# Side-chain substitutions in a minibinder against a cyanobacterial DUF6745 protein

An exposed β-strand edge poses a twofold chemical problem: a partner must satisfy its backbone hydrogen-bonding groups while also fitting the hydrophobic side chains and polar loops around it. Such a site, on a DUF6745 domain-containing protein from Cyanophyceae, was addressed here by a 63-residue minibinder. All structures and binding effects were computed, not measured, and may be mistaken.

Target sequence: MVRYCGWIFEYQNICLISNRPTSLFFDEENNLHADEKPAIEYADGFKVYSYHGVWIPEKYGSIPSSEWRSHWLLSEQNAELRRVLIQAIGYDKICRELGAIELDSWNEYTLLEIENYTEINPEHPQNYSESMHLLKMTCLSTGFIHFLRVPPDINSAREAITWINWGIDPEEFAVQT

Starting binder sequence: MEEQLRKLLDKYGRTYRMRPNRLIVYDKDGEPDIIVMVRGSKDAVRRNLPIIIEKIDEVLRAQ

Here is the predicted structure of the unmutated complex.
Amino acid sequence: MVRYCGWIFEYQNICLISNRPTSLFFDEENNLHADEKPAIEYADGFKVYSYHGVWIPEKYGSIPSSEWRSHWLLSEQNAELRRVLIQAIGYDKICRELGAIELDSWNEYTLLEIENYTEINPEHPQNYSESMHLLKMTCLSTGFIHFLRVPPDINSAREAITWINWGIDPEEFAVQT
Amino acid sequence: MEEQLRKLLDKYGRTYRMRPNRLIVYDKDGEPDIIVMVRGSKDAVRRNLPIIIEKIDEVLRAQ
């Protein structure tokens, strides 16, 4: 029977799967894409989720994108997945749901404060209402919006982009792009 | 590196379609057979071609 998935290679940001799938879905720009369902499915039930060409985990892809939660953005470590969440939820909805307050803006940069919480360290529980600072950046050539975490003691947009440009935490991808 | 991919797939009689974040290799009947997805910014497939080619070669040799 040739309907089962034959080879699976999953390595960091790469997913390679062999054998013919039973279904494939694409968006109007010919990107692998489906909403609330797998973009790729195999006869043995193996599934792959994709949002407009970006391979996404089941925890996002099995839920209608209209119901994706802004809070997920705060815990997602992968820069591409963060961009997917922002694209699907939308800047205005993210700000409303997170209670974002604009602290400063400069050129295409907007510094935001979010008074929601960060993840709690079980050994040292913190105040549930801890704040977080995010720098919103709009790419002038594409119009894409990016959110980057910055230290909470940064209170100007210029300082935030200066901090990011010095590469203090390059593994988060936001400071290297 | 794309030339290396093309030579490999020609050896096995396979066609392909490459996009910045996706590569599909077709079987001899023209149906999708190997699907590669790569997260990342522009040209993520091209930047990862060496390991992608290695794995495609492994898959095709096993067939």
């Amino acid at each position: 029977m040739v309907r089962y998935c034959g080879w699976i290679f999953e390595y960091q940001n790469i997913c390679l799967i062999s054998n013919r799938p039973t279904s494939l879905f694409f968006d109007e720009e010919n990107n692998l894409h489906a909403d609330e369902k797998p973009a790729i499915e195999y006869a043995d039930g193996f599934k792959v989720y994709s949002y407009h060409g970006v391979w996404i985990p089941e925890k996002y892809g099995s839920i209608p994108s209209s119901e994706w939660r802004s809070h997920w953005l705060l815990s997602e470590q992968n820069a591409e997945l963060r961009r997917v969440l922002i694209q699907a939820i939308g800047y205005d909805k993210i700000c409303r749901e997170l209670g974002a307050i604009e602290l400063d803006s400069w050129n295409e940069y907007t510094l935001l404060e979010i008074e929601n919480y960060t993840e709690i360290n079980p050994e040292h529980p913190q105040n549930y209402s801890e704040s977080m600072h995010l720098l919103k950046m709009t790419c002038l050539s594409t119009g894409f919006i990016h959110f980057l975490r910055v230290p909470p003691d940064i209170n100007s947009a210029r300082e935030a982009i200066t901090w990011i440009n010095w590469g203090i935490d390059p593994e988060e991808f936001a400071v290297q792009t | 590196m794309e030339e290396q991919l093309r030579k490999l797939l020609d050896k096995y009689g396979r066609t392909y379609r490459m996009r910045p974040n996706r590569l599909i290799v077709y079987d001899k009947d023209g149906e999708p057979d190997i699907i590669v997805m790569v997260r990342g910014s522009k040209d993520a497939v091209r930047r990862n071609l060496p390991i992608i080619i290695e794995k495609i070669d492994e898959v095709l040799r096993a067939q």

In the starting model, the binder's third strand and the next loop paired with the target backbone, joining binder D33, I35, M37 and R39 to target N19, I17, C15 and N13, respectively. The first two binder strands faced the target loop from E29 to L32, and the second helix lay against target residues including F9, Y11 and I14. Each candidate was made from, and compared with, the best design so far. All substitutions were in the binder.

## I35L

Under the I35L variant, interaction with the target was predicted to be disfavoured. Binder I35, in the third strand, had paired with the backbone of target I17 and rested against target P21, L24 and I40. The candidate could not be placed reliably and was dropped. Leucine is equally hydrophobic, so isoleucine's β-branched shape, which suits strands, may have mattered.

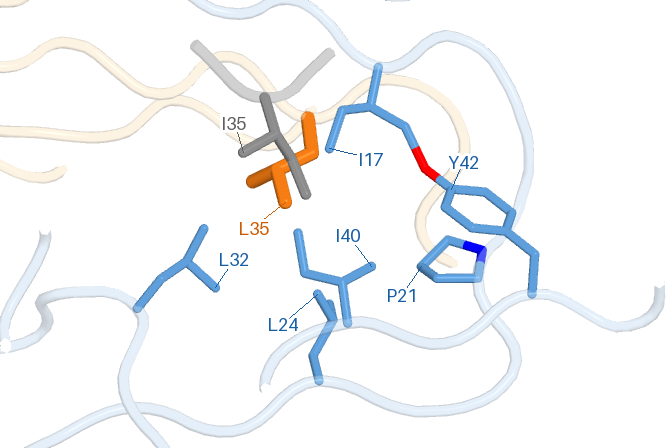
I35L beside target I17, P21, L24 and I40, with the old side chain gray, the new one orange and target residues blue. Throughout, dashed lines are the polar contacts of just the one model drawn; a bond that most other predictions lack is treated as absent in the text.

## V38A and K55R

The binder was modified through V38A and K55R, and its predicted affinity held roughly steady. Binder V38, in the third strand, had touched target I14, and K55, in the second helix, had touched target F9. Alanine removed hydrophobic bulk, while arginine retained the charge. With the candidate's placement uncertain, contacts could not explain this apparent tolerance, and neither substitution was kept.

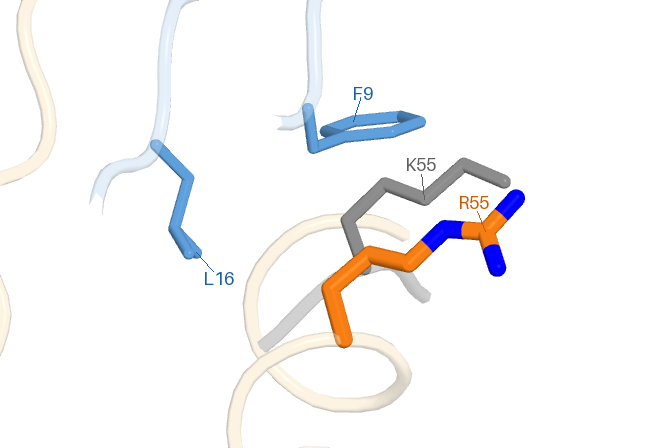
K55R with target F9 and L16.

## R39Y and A62L

R39Y and A62L in the binder were expected to lower affinity. Binder R39, in the loop after the third strand, had bonded to the backbones of target N13 and W55 and lain against target E80. A62, late in the second helix, had no consistent contact. A rigid, neutral ring may have suited this partly acidic spot poorly, but no dependable complex emerged and the effects were inseparable. Both were discarded.

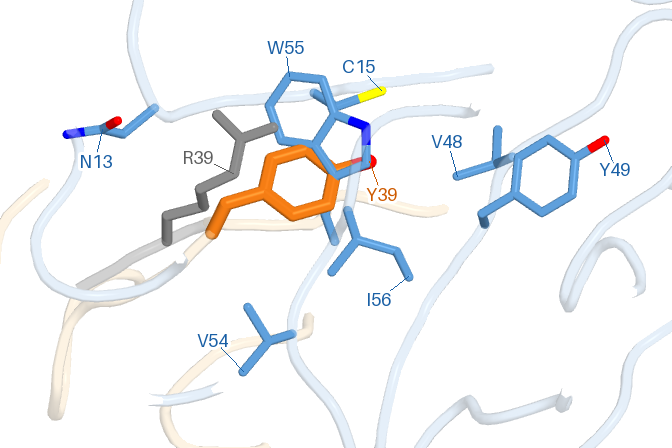
R39Y laid onto the earlier design's pose, near target N13, V54 and W55.

## N21Y and R22N

The N21Y/R22N variant gained greatly in predicted affinity and became the best design so far. In the loop before the second strand, binder Y21 settled against target G53, which asparagine had only grazed. Within that strand, R22 had bonded to the backbone of target N30; the shorter N22 bonded to the backbones of target L32 and G53 instead.

Binder I24 also reached target F26, and binder M37 reached target V48, although binder R19 and D33 each lost a hydrogen bond. A compact amide beside a broad ring plausibly fitted the target loops more closely, but neither substitution could be credited alone.

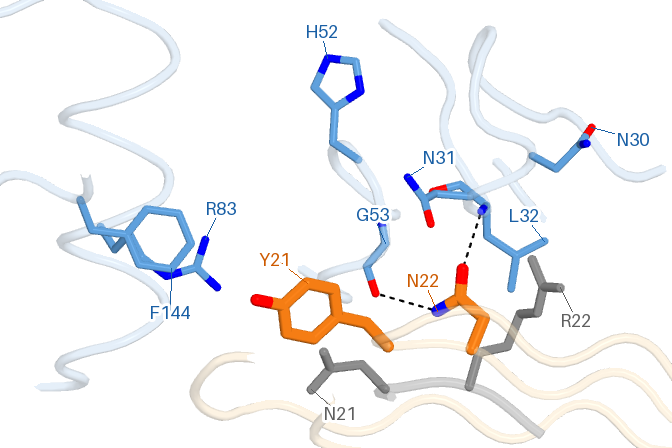
N21Y and R22N with target N30, N31, L32 and G53.

## E31Q and R39P

E31Q with R39P was expected to weaken the complex. Binder Q31, in the loop before the third strand, touched target R20 as glutamate had, but without a complementary charge. P39 still touched target N13 and W55 but lost the hydrogen bonds to both, along with contact with target V54, E80 and L81. Proline's lack of a backbone NH may have contributed. New bonds from binder Y21 to target E80 and R83 evidently did not compensate, and the pair was set aside.

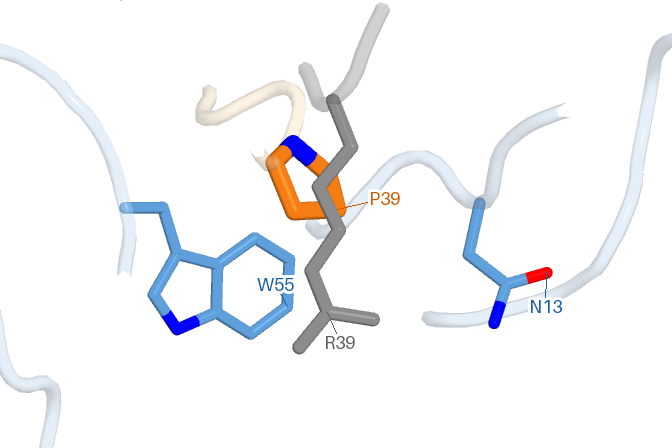
R39P with target N13 and W55, the old binder laid onto the new pose.

## M37P

Under the M37P variant, interaction was predicted to be strongly disfavoured. Binder M37, in the third strand, had paired with the backbone of target C15 and extended among target L32, I40, V48 and W55. Proline can neither donate a backbone hydrogen bond nor reach that far, so it probably compromised both roles. The candidate had no well-defined placement, and methionine stayed.

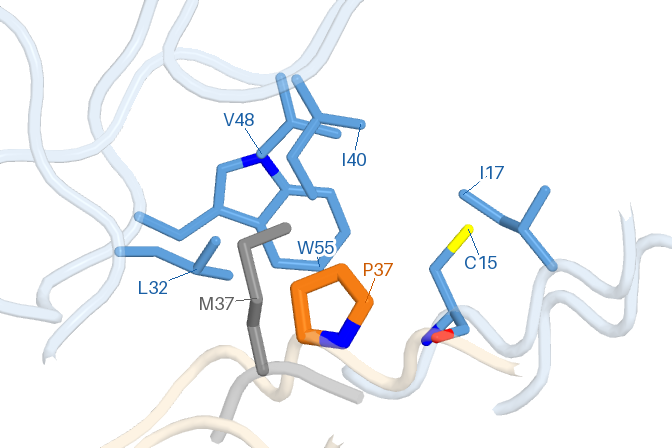
M37P with target C15, I17, L32, I40, V48 and W55.

## R17M

The binder was modified through R17M, and its predicted affinity rose. In the first strand, R17 had only brushed target N30, whereas methionine lay against both N30 and target F26. Binder I24 also gained contact with target L32, and binder I34 with target S18. An uncharged, flexible side chain probably suited the aromatic ring better than a guanidinium group did. R17M was carried forward.

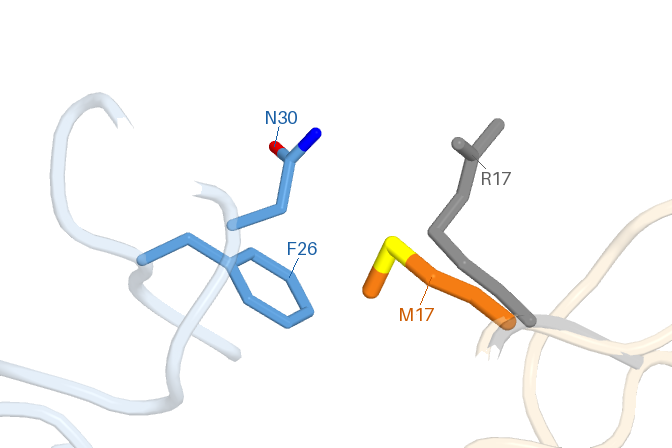
R17M with target F26 and N30.

## R19A and K55M

R19A and K55M were expected to raise affinity, and both entered the best design so far. In the first strand, A19 gave up arginine's hydrogen bonds to target E29 and N31 but sat against target N30 and N31. Nearby, binder Y21 gained a bond to target N31, and binder N22 exchanged its bond to target G53 for one to the N30 backbone.

On the second helix, K55 had by then been touching target W7; methionine instead met target M1, Y11, I14 and L16. The gain could have come from covering this hydrophobic patch, from closer approach to the loop, or from both.

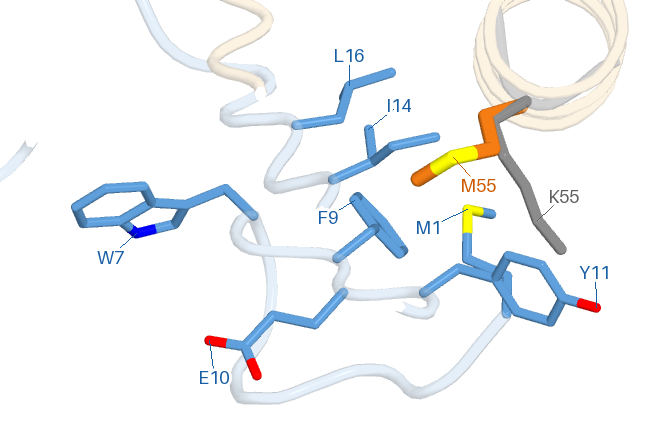
K55M with target residues including M1, W7, Y11, I14 and L16.

## N22D and I51V

The N22D/I51V variant lost predicted affinity and was not retained. Binder D22 kept the hydrogen bond to the backbone of target L32 but lost the one to target N30. On the second helix, the smaller V51 still touched target Y11 and I14. Aspartate lacks asparagine's side-chain donor, which could explain the missing bond, although reduced bulk at position 51 may also have counted.

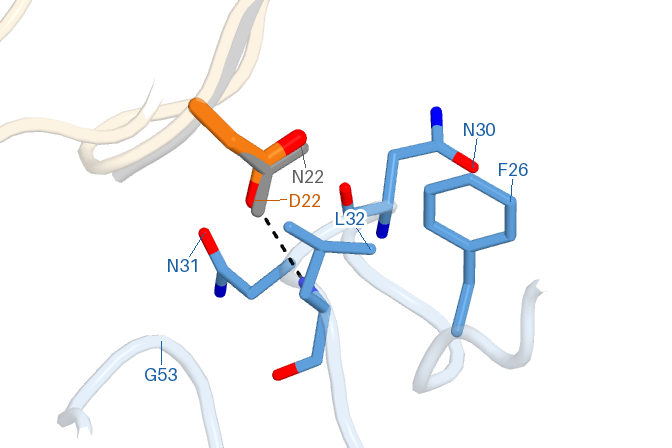
N22D with target N30, N31 and L32.

## R39N and S41D

R39N with S41D was expected to leave the complex essentially unchanged. Binder N39 preserved backbone pairing with target N13 but lost arginine's salt bridge to target E80 and its contact with target W55. In the same loop, D41 grazed target T142, where serine had made no lasting contact. The salt bridge therefore appeared dispensable, at least in this combination. The best design so far was unchanged.

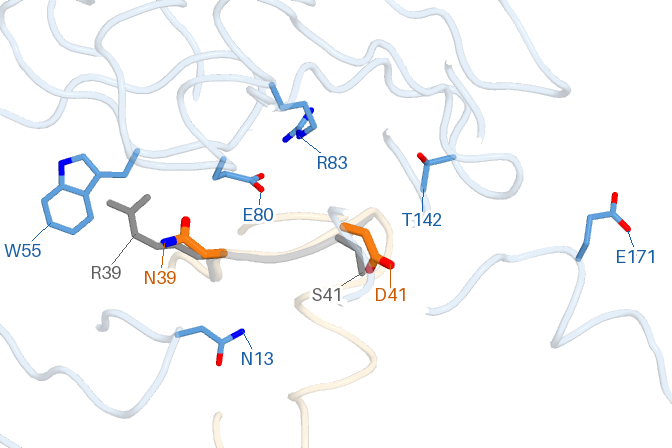
R39N and S41D with target N13, W55, E80 and T142.

## D27E

Under the D27E variant, interaction was predicted to be strongly disfavoured. Binder D27, in the loop between the second and third strands, had formed a salt bridge with target R20. Glutamate kept the charge and added only a methylene group, yet the complex could not be modelled with confidence. Charge alone was apparently insufficient; aspartate's reach or its influence on loop shape may have mattered. D27 was kept.

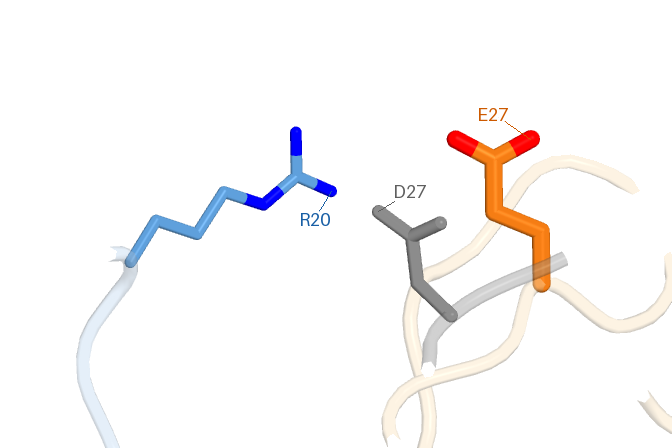
D27E laid onto the earlier design's pose, beside target R20.

## P32W and I35K

The binder was modified through P32W and I35K, and its predicted affinity fell sharply. Binder P32, just before the third strand, had rested on target P21 and L24, and binder I35 had also touched L24. Tryptophan added bulk and removed proline's constraint, while lysine brought charge to a hydrophobic surface and, like leucine, lacked β-branching. Either could have explained the loss. No reliable arrangement was found, and both were rejected.

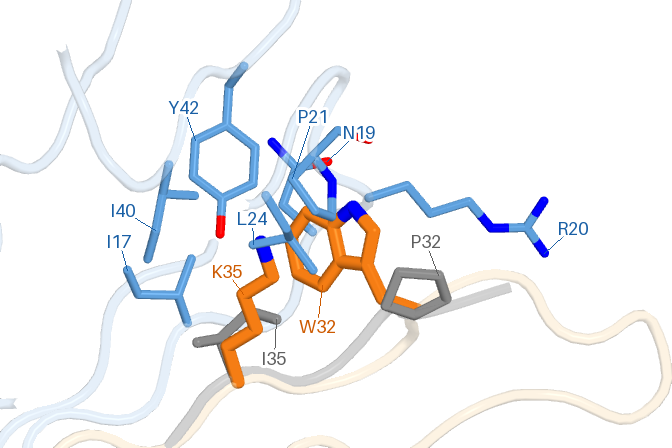
P32W and I35K laid onto the earlier design's pose, near target I17, P21, L24 and I40.

## N22R

N22R was expected to lower affinity greatly and was not adopted. It restored the starting residue, removing an asparagine that bonded to the backbones of target N30 and L32, and left the binder's placement unresolved. Arginine had been accommodated in the starting model, so the closer loop contacts established since then may have left it too little room. This single substitution showed that the prediction depended on N22 in this background.

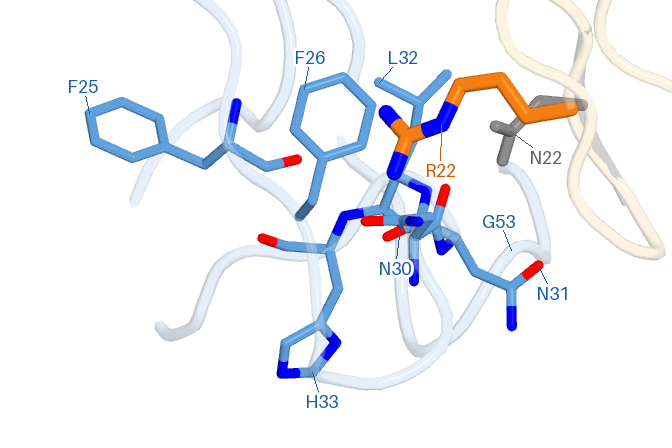
N22R laid onto the earlier design's pose, near target N30, N31, L32 and G53.

## D33E and I51H

The D33E/I51H variant roughly kept its predicted affinity. At the start of the third strand, binder E33 maintained backbone pairing with target N19 and added a salt bridge to target R20. On the helix, H51 retained contact with target Y11 but lost target I14. The gain and loss may have cancelled, or both may have been minor. Neither substitution was carried forward.

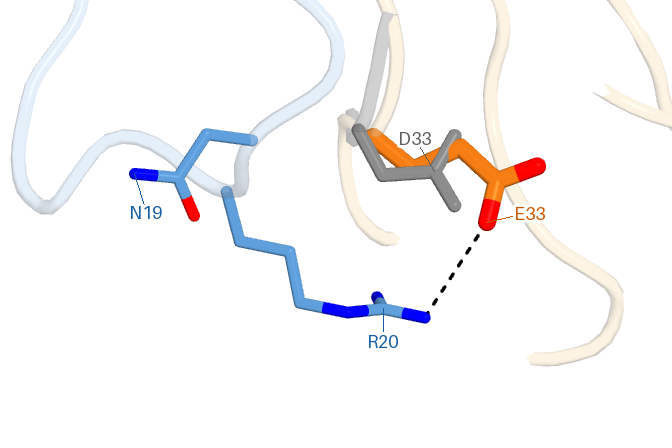
D33E with target N19 and R20.

## P20A and M37A

P20A with M37A was expected to weaken the complex greatly, and the pair was dropped. Binder position 20, in the loop after the first strand, barely reached the target with either residue. A37 kept its backbone bond to target C15, but of methionine's hydrophobic contacts only target W55 remained. The binder shifted, and its R39 lost the salt bridge to target E80. As with M37P, a vacated hydrophobic pocket was a likely cause, although P20A may also have loosened its loop.

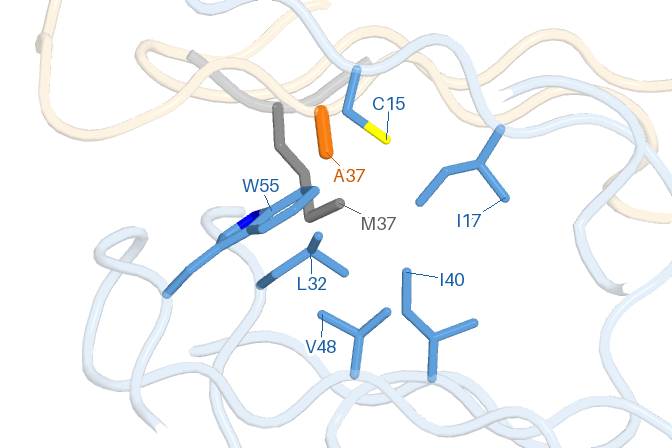
M37A with target C15, I17, L32, I40, V48 and W55.

## R39E and G40Y

Under the R39E/G40Y variant, interaction was predicted to be disfavoured. Binder E39 still paired with target N13 but lost contact with target W55 and E80. Its loop neighbour Y40 leaned against E80, replacing a hydrogen bond from the glycine backbone. Since N39 had been tolerated without the salt bridge, repulsion from E80 or the loss of glycine's flexibility seemed likelier explanations. Neither substitution was kept.

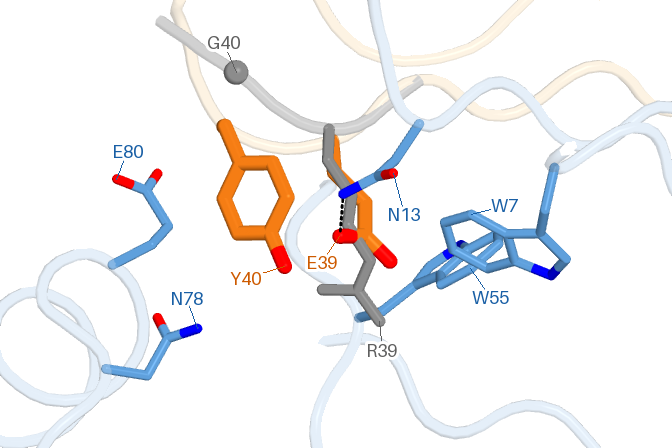
R39E and G40Y with target N13, W55 and E80.

## E58Y

The binder was modified through E58Y, and its predicted affinity held about steady. On the second helix, glutamate had touched target M1, whereas tyrosine touched target F9. Exchanging one apparently peripheral contact for another brought no clear benefit, even with aromatic rings meeting, and E58 remained.

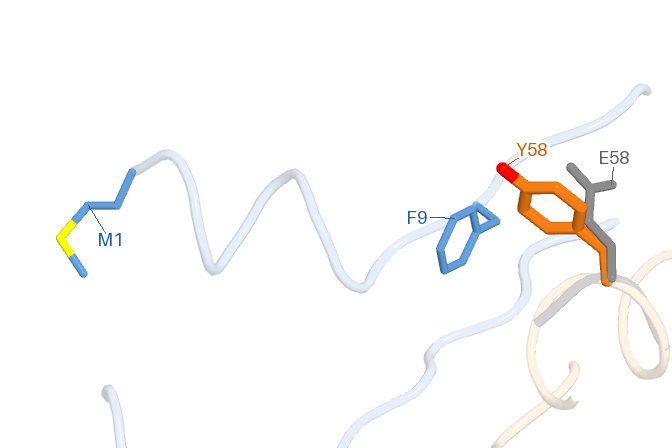
E58Y with target M1 and F9.

## D27Q and I56E

D27Q and I56E were expected to lower affinity greatly, and both were discarded. Glutamine removed the charge with which binder D27 had engaged target R20 and, like glutamate, lengthened the side chain. Binder I56, on the second helix, had scarcely touched target L16, so a charge there might instead have disturbed the binder's own fold. The position of the binder was too uncertain to distinguish these explanations.

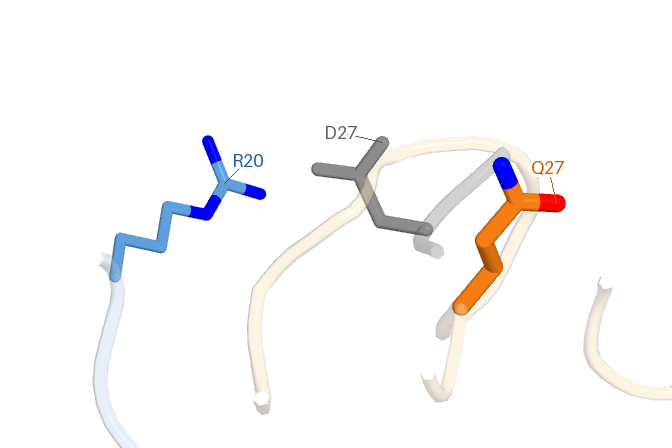
D27Q laid onto the earlier design's pose, beside target R20.

## The resulting design and the target's preferences

The best design overall carried R17M, R19A, N21Y, R22N and K55M. It was predicted to bind far better than the starting design, with a confidently modelled interface.

Final binder sequence: MEEQLRKLLDKYGRTYMMAPYNLIVYDKDGEPDIIVMVRGSKDAVRRNLPIIIEMIDEVLRAQ

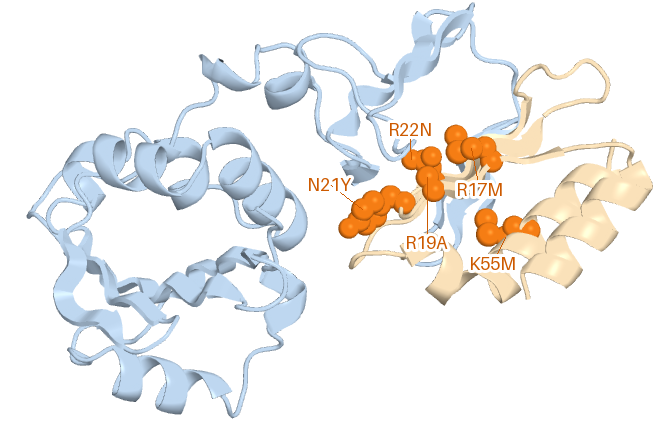
The whole final complex, with the target pale blue, the binder pale orange and side chains that differ from the start as orange spheres.

The predictions favoured an unbroken binder strand paired with target N13, C15, I17 and N19. Along it, they preferred β-branched isoleucine at binder position 35 and a long hydrophobic methionine at position 37, reaching target I17, L32, I40, V48 and W55. At the target loop from N30 to L32, they favoured a short, neutral hydrogen-bonding asparagine at binder position 22, and beside target F26, methionine at position 17. Aspartate was preferred at binder position 27, opposite target R20.

Binder A19, Y21 and M55 belonged to favourable pairs but were never tested alone. They suggested a small residue against the target loop, a ring over target G53, and an uncharged side chain on the patch around target Y11, I14 and L16. Binder positions 33 and 58 appeared more permissive, and position 39 accepted asparagine alongside S41D.

The predictions argued against proline in the pairing segment, truncation of binder M37, arginine at position 22 in the final background, longer side chains at position 27 and, less certainly, charge at position 35 or an acid facing target E80. Even the conservative I35L and D27E were disfavoured, suggesting that shape counted as much as chemical class at those positions.